Biochemist: The target is glutathione transferase FosA from Chlorobiaceae: MRRPKLTGINQITLRVNDMRVAEEFYVELLGFHVDRRAGANIVYLRINSDLLVLVKAETPGMAESRDIRVDHFGFRLSTDVEVDDAAAFLEDQGVHMVTRPANRREGRAFFVMDPDGNLVEFYSMKSRGSEAPQEIDTTSAARQAAEVRKSLSSESEQPKPRRSRK

The starting binder is a nanobody: QVQLVETGGGSVQAGDSLTLSCAASERISSFNWIGWYRQVPGKEREPVAALDVDDDTTNYADSVEGRFTISRDNAKNTMYLRMSSLKPEDTAVYYCAARVRVGRFNFLIYWGQGTQVTVSS

The two are predicted to dock like this:
């Protein structure tokens, strides 16, 4: 019995509420290439050999389920300077910044929310043996993202204090 | 910012019809989509019906398709859920919802306070 000889993670498919806004974000802002379309409801985007597939949601999207199984996904940049430049650009374009660039053990990273509330990481990787002067707390980014996702659903009732979960 | 107020809930008998209304404090024609959700105590809120504001495409949960109709009246700034052939399992608190663009890539979903619908056997 042999384990599969995998060559990478090369595809993710996102369910989006508004295809035009999602394309504005991923194609116009991030520079993904439109590989093809399957009618009005599916768009295949590509950077190099990696695929990002957008599928329009049939039911208006509520991330009401606590069963989000994918915490985030990320896009890699070549250098720390490019990470900083990307963060500045995205903030200038009206993207919701979750964190701003900070160093971590493996490199430099920041997080944003896409138009559908997905947590998206932008990062660079250090060469092996590089010193990590400051680490970003990915637990803090996930916690901040959870608060942002909660705020994307405004309720008519006033917020009530929540008990701590342990 | 956006306030949504449901009316029209109440108690009815199985087989009856009921129409829910949701008045919006902003122009519905400017929303991304509108919809109705329901929640039975102890369970998660579930989608019932939705309407895409741009092209009026509608979607329904399988359990209500053919019995419920979502609609809107832009002049009255009101959305509706017409419910017919009601069943006891339709008993729930019904919420109207609207997805509104509040920034270039930022959307918020606004919710009403909910209205109780009770369907007796």
């Amino acid at each position: 019995m042999r384990r599969p000889k995998l060559t990478g993670i090369n595809q993710i498919t996102l369910r989006v509420n508004d295809m035009r806004v999602a394309e504005e974000f991923y194609v116009e802002l991030l520079g993904f290439h439109v590989d093809r379309r399957a009618g009005a409801n599916i768009v295949y985007l590509r950077i190099n050999s990696d695929l990002l597939v957008l599928v329009k949601a049939e039911t208006p999207g509520m991330a009401e389920s606590r069963d989000i199984r994918v915490d985030h996904f990320g896009f890699r940049l070549s250098t720390d300077v490019e990470v900083d430049d990307a963060a500045a650009f995205l903030e200038d374009q009206g993207v919701h910044m979750v964190t701003r660039p900070a160093n971590r053990r493996e490199g430099r990273a920041f997080f944003v929310m896409d138009p559908d509330g997905n947590l998206v990481e932008f990062y660079s990787m250090k060469s092996r043996g590089s010193e990590a002067p400051q680490e970003i707390d990915t637990t803090s980014a996930a916690r901040q993202a959870a608060e942002v996702r909660k705020s994307l659903s405004s309720e008519s009732e006033q917020p009530k204090p929540r008990r701590s979960r342990k | 910012q956006v306030q949504l107020v449901e009316t029209g809930g109440g108690s009815v008998q199985a087989g009856d019809s009921l129409t829910l209304s949701c008045a919006a404090s902003e122009r519905i024609s400017s929303f991304n989509w509108i919809g109705w959700y329901r929640q039975v105590p102890g369970k998660e809120r579930e989608p019932v019906a939705a309407l895409d504001v741009d092209d009026d495409t509608t979607n329904y949960a399988d359990s209500v398709e053919g019995r419920f109709t979502i609609s809107r009246d832009n002049a009255k700034n009101t959305m509706y859920l017409r419910m017919s052939s009601l069943k006891p399992e339709d008993t729930a608190v019904y919420y109207c919802a609207a997805r509104v663009r509040v920034g270039r890539f930022n959307f918020l979903i606004y919710w009403g306070q909910g209205t109780q619908v009770t369907v007796s056997s």

Where do they meet?

Structural biologist: Every structure and binding outcome here is computed, not measured. Numbering runs sequentially along each chain, without an antibody scheme. The binder's CDR3 covers a hydrophobic target patch around Phe25 and Pro115, bordered by acidic residues, and follows target Leu152 to Ser154. CDR1, CDR2 and the framework gather around target Asp18 and the loop bearing Pro60 and Met62.

Biochemist: Each step modifies the best design so far, the reference. What does Asn106Thr/Leu108Lys in CDR3 do?

Structural biologist: It ranks higher and becomes the reference. Asn106 only grazes the target, whereas Thr106 rests against target Leu152. Lys108 keeps leucine's contact with that residue, adds target Ser153 and forms a salt bridge with Glu157. Lysine plausibly suits this spot by combining a long hydrocarbon stem with a charged tip, though either substitution could be responsible.

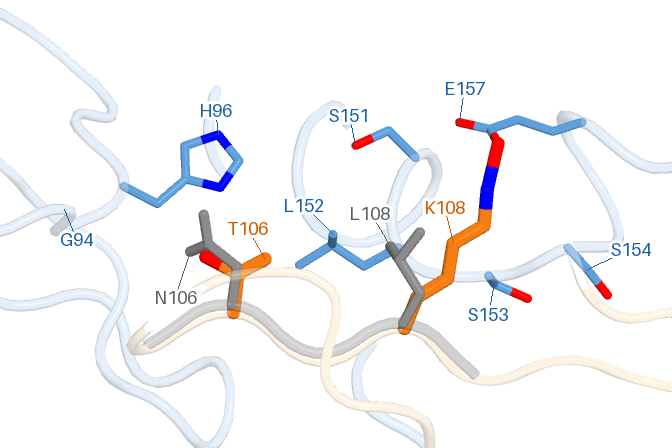
Leu108Lys and Asn106Thr, with old side chains gray, new ones orange, and target residues including Leu152 and Glu157 blue. Each close-up shows one of several predicted models, with close polar atoms joined by dashes; the discussion ignores those that don't recur across predictions.

Biochemist: And Asn32Asp/Arg104Gly?

Structural biologist: Predicted affinity is far lower. No reliable pose emerges, so I can only infer why. In CDR1, Asp32 would replace a hydrogen bond to target Asp18 with charge repulsion. In CDR3, glycine cannot reproduce arginine's bonds to target Glu24 and Gln93.

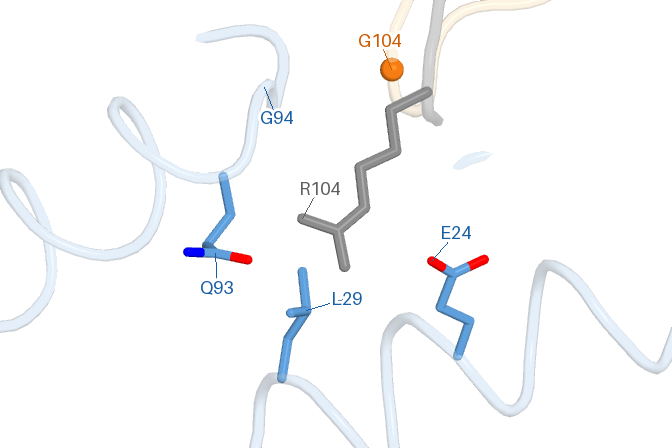
Arg104Gly with target Glu24, Leu29, Gln93 and Gly94.

Biochemist: What about Asn32Tyr/Ile109Leu?

Structural biologist: It ranks lower. Tyr32 leans on target Asp18 without asparagine's hydrogen bond, which may be the cost. In CDR3, Leu109 preserves the backbone hydrogen bonds to target Leu152 and Ser154.

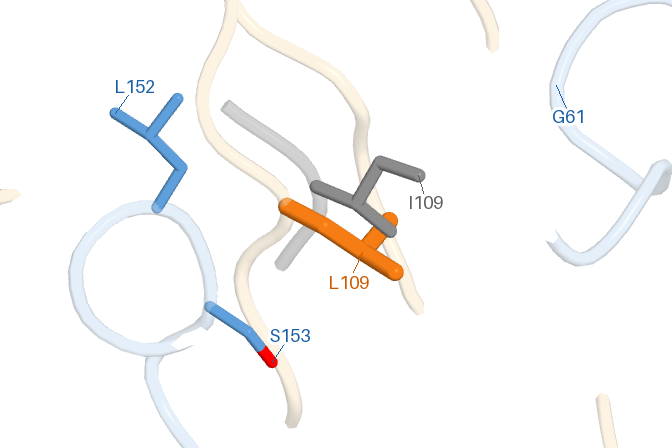
Ile109Leu with target Gly61, Leu152 and Ser153.

Biochemist: And Arg101Lys/Ile109Leu, both in CDR3?

Structural biologist: The prediction is essentially unchanged, and the reference stays. Lys101 lacks arginine's salt bridge to target Glu24, and Leu109 here only brushes target Ser154. The contacts don't explain why these losses are tolerated.

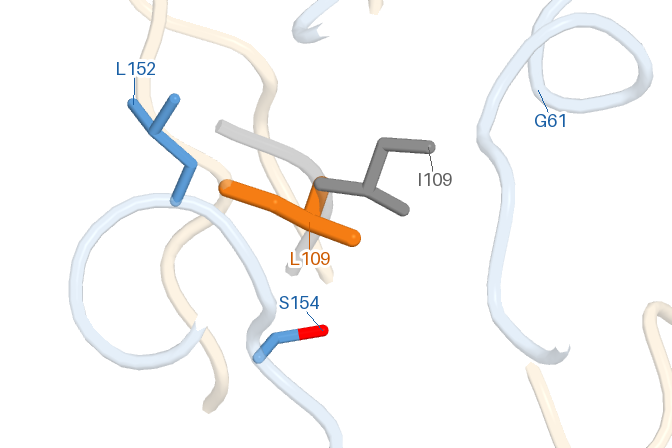
Ile109Leu with target Gly61, Leu152 and Ser154.

Biochemist: How does Arg104Pro/Tyr110Glu in CDR3 fare?

Structural biologist: It is predicted to bind more weakly. Pro104 touches target Gly94 but gives up the bonds to Glu24 and Gln93. Glu110 loses tyrosine's contact with target Ser154, and its charge may suit that acidic stretch poorly. The pose also shifts, separating binder Arg45 from target Glu155.

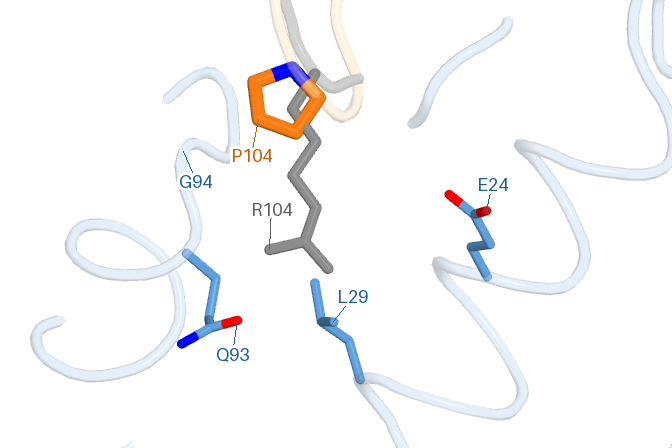
Arg104Pro with target Glu24, Gln93 and Gly94.

Biochemist: What happens with Asp52His/Ile109Val?

Structural biologist: This pair comes out ahead in the prediction and is carried forward. In CDR2, His52 gives up aspartate's salt bridge to target Lys56. Val109 keeps the backbone bonds and adds packing against target Met62, while binder Trp33 gains a hydrogen bond to target Asn17's backbone. Either the new contacts or removing an acid near target Asp18 could help.

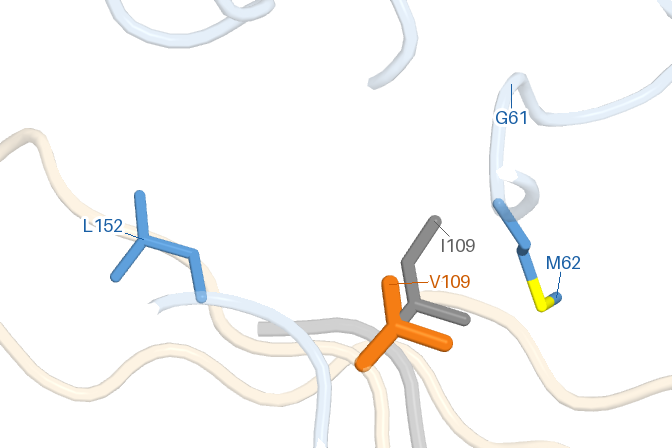
Ile109Val with target Gly61, Met62 and Leu152.

Biochemist: And Ala97Leu/Phe105Ile in CDR3?

Structural biologist: It ranks far lower. Leu97 loses alanine's contact with target Met62. Ile105 stays on the hydrophobic patch, gaining target Val21 but losing Glu24 and Leu29. A branched side chain may cover this surface less well than a flat ring.

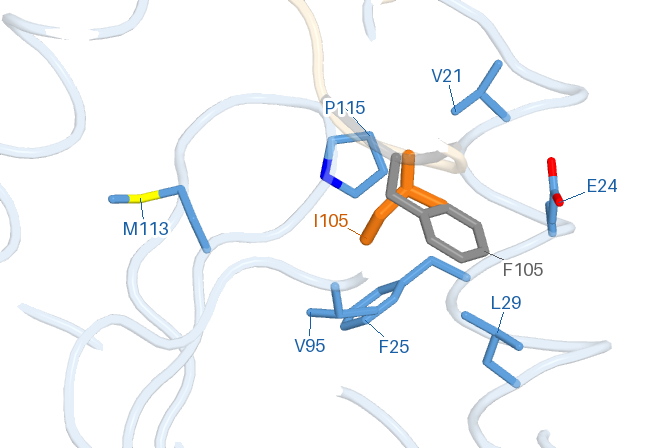
Phe105Ile with target Val21, Phe25, Leu29 and Pro115.

Biochemist: What does Asn32His/Trp33Ile do in CDR1?

Structural biologist: It is expected to enhance affinity and becomes the reference. His32 both hydrogen-bonds to target Asp18 and lies against it, combining what asparagine and tyrosine offer separately. Ile33 trades tryptophan's hydrogen bond and its contact with target Pro60 for packing against Asn17 and Met62. Binder Tyr37 now bonds to the target backbone at Met62 and Ala63 instead of Pro60, suggesting that the loop settles differently.

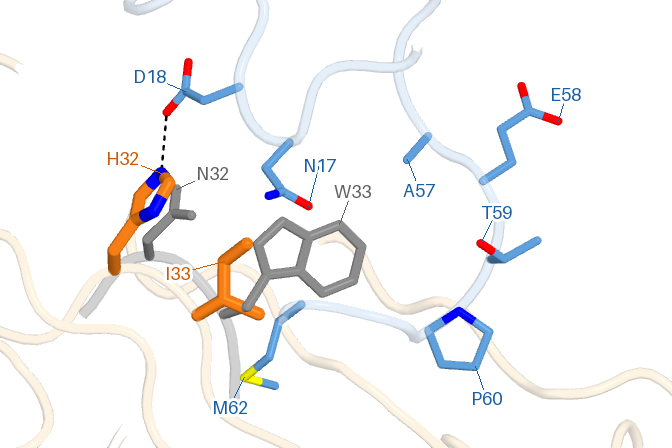
Trp33Ile and Asn32His with target Asn17, Asp18, Pro60 and Met62.

Biochemist: How about Gly35Val/Phe107Ile?

Structural biologist: That falls far behind in the prediction. In CDR3, Phe107 rests on target Val21 and Pro115, packing that isoleucine fails to maintain. In CDR1, Val35 makes little contact, like glycine, but its bulk may disturb binder Ile33, which leaves target Asn17 and Met62.

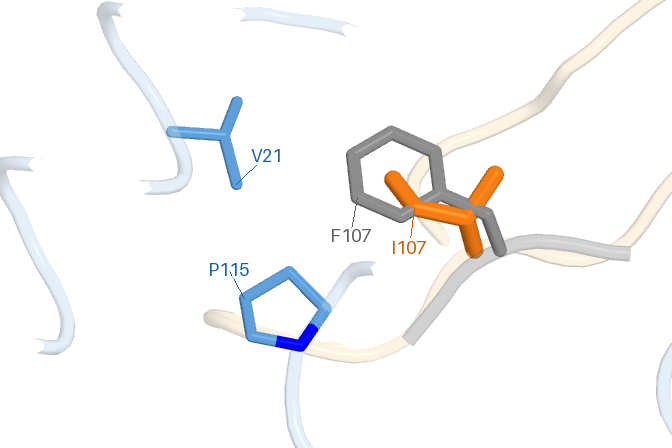
Phe107Ile with target Val21 and Pro115.

Biochemist: And Ala50Tyr/Phe105Ile?

Structural biologist: Predicted affinity is much lower. In CDR2, Tyr50 extends alanine's contact with target Pro60 to Thr59 and Met62, but binder Tyr37 and Pro47 each lose a contact with that loop. Ile105 again misses target Glu24 and Leu29. Both crowding and the missing ring may contribute.

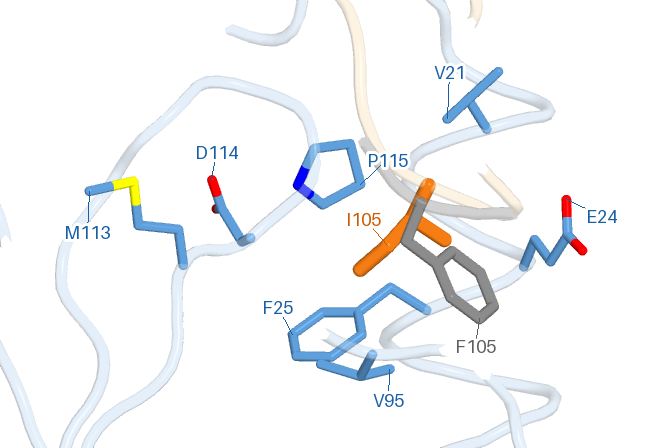
Phe105Ile with target Phe25, Val95, Asp114 and Pro115.

Biochemist: What comes of Ile33Pro/Tyr110Trp?

Structural biologist: It is predicted to bind far more weakly. Trp110 reaches beyond target Ser154 to Glu155 and Ser156. However, Pro33 keeps only target Met62, and binder His32 loses its hold on target Asp18. Proline's constrained backbone may distort CDR1.

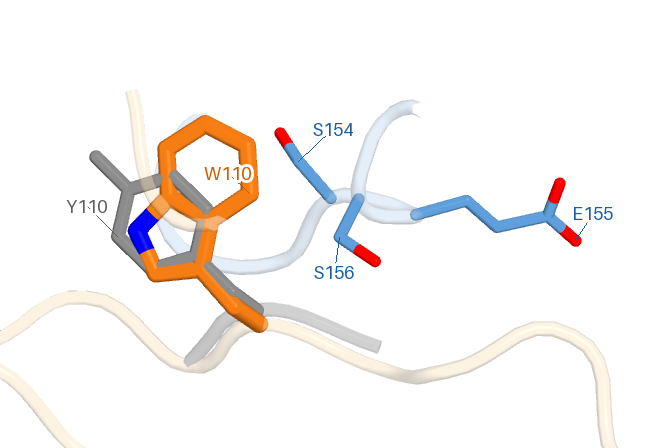
Tyr110Trp with target Ser154, Glu155 and Ser156.

Biochemist: And Arg99Tyr/Lys108Glu in CDR3?

Structural biologist: This step is expected to reduce affinity. Tyr99 lies against target Pro60, abandoning arginine's salt bridge to Asp116 and hydrogen bond to the Pro115 backbone. Glu108 finds no stable partner where lysine pairs with target Glu157, and the pose moves. These acidic sites probably prefer positive partners.

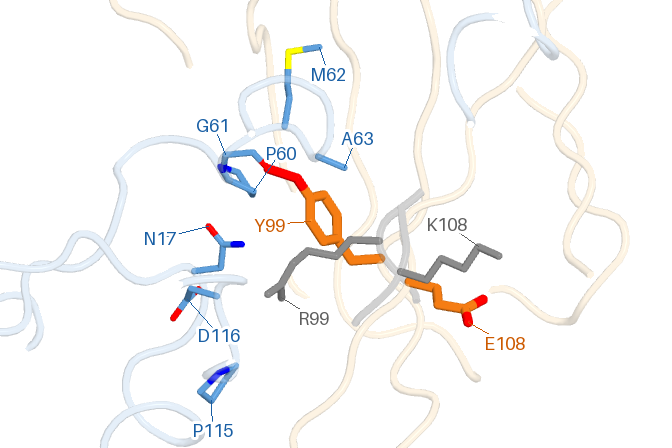
Arg99Tyr and Lys108Glu with target Asn17, Pro60, Pro115 and Asp116.

Biochemist: What about Phe105Trp/Phe107His?

Structural biologist: It ranks far lower. Trp105 hydrogen-bonds to target Gln93's backbone but leaves Pro115, while binder Arg101 and Arg104 lose their salt bridges to target Glu24. The more polar His107 merely skims target Val21 and Pro115. Lost hydrophobic packing at 107 would fit the isoleucine result too, though neither step isolates it.

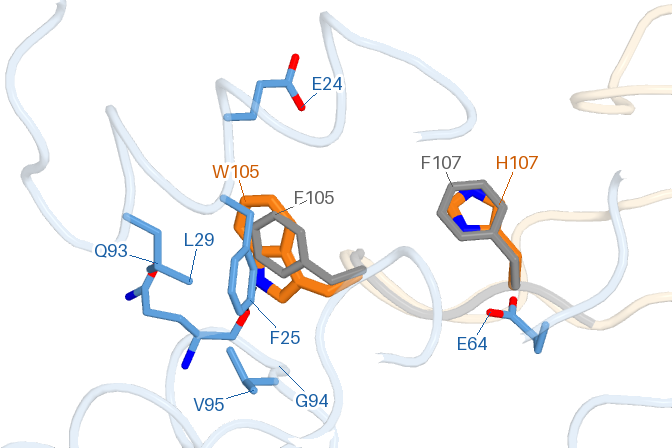
Phe105Trp and Phe107His with target Glu24, Phe25, Gln93 and Val95.

Biochemist: How does Ala50Leu/Tyr110Asn do?

Structural biologist: It comes out far behind in the prediction. Leu50 adds target Thr59, but binder Tyr37 and Pro47 lose the same loop contacts as with Tyr50, again suggesting limited room. Asn110 also retains little of tyrosine's contact with target Ser154.

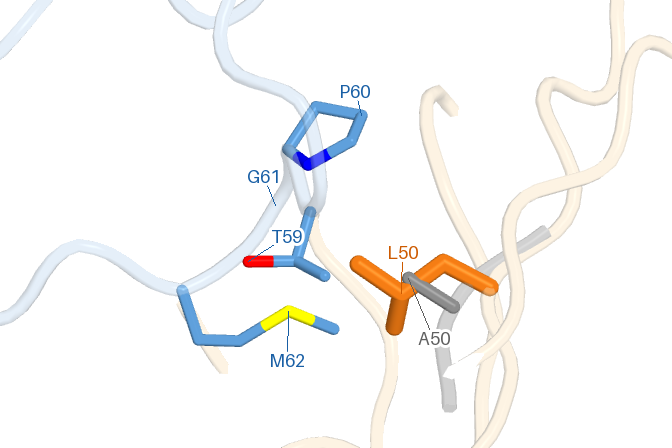
Ala50Leu with target Thr59, Pro60, Gly61 and Met62.

Biochemist: And Asp54Val/Phe105Tyr?

Structural biologist: It ranks about level, so the reference stands. In CDR2, Val54 removes both a salt bridge to target Arg20 and a like charge near target Asp18, effects that may cancel. Tyr105 keeps phenylalanine's contacts except target Pro115, although binder Arg104 loses its salt bridge to target Glu24.

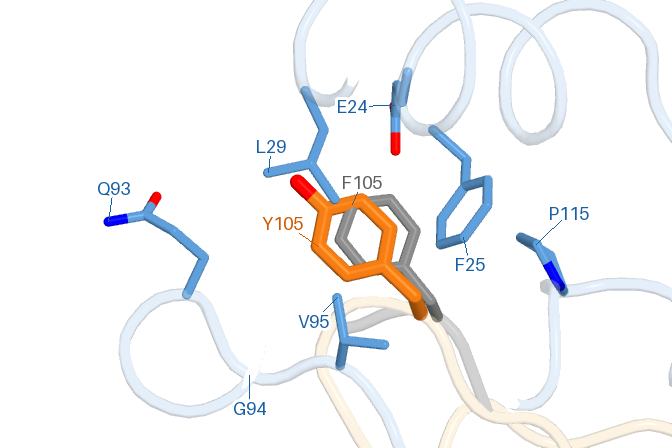
Phe105Tyr with target Glu24, Phe25, Leu29, Val95 and Pro115.

Biochemist: Which design is best overall?

Structural biologist: The one carrying Asn32His/Trp33Ile/Asp52His/Asn106Thr/Leu108Lys/Ile109Val. It has a confidently modelled interface and is predicted to bind far more tightly than the start.

Its sequence is: QVQLVETGGGSVQAGDSLTLSCAASERISSFHIIGWYRQVPGKEREPVAALHVDDDTTNYADSVEGRFTISRDNAKNTMYLRMSSLKPEDTAVYYCAARVRVGRFTFKVYWGQGTQVTVSS

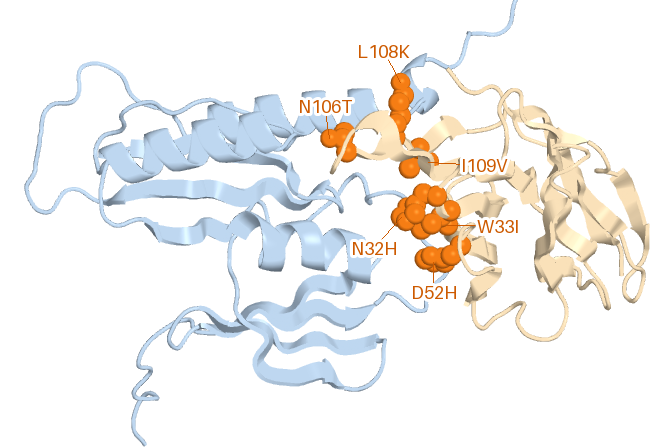
The final complex, with the target pale blue, the binder pale orange and side chains that differ from the start as orange spheres.

Biochemist: What does this target want from a binder?

Structural biologist: Because the substitutions come in pairs, individual preferences are inferences. The predictions favor aromatic rings on the target's hydrophobic patch: phenylalanine or perhaps tyrosine at binder position 105, and phenylalanine at 107. They favor positive side chains at 99, 104 and 108, facing target Asp116, Glu24 and Glu157 respectively. Along target Leu152 to Ser154, they favor binder Thr106, Val109 with its backbone hydrogen bonds, and Tyr110.

In CDR1, they favor a hydrogen-bonding side chain such as His32 against target Asp18, beside hydrophobic Ile33. Small residues at binder positions 35, 50 and 97 appear to leave room for the target's Pro60 to Met62 loop. The predictions argue against bulk at those positions, acids at 32, 108 or 110, proline at 33 or 104, and isoleucine in place of either CDR3 phenylalanine.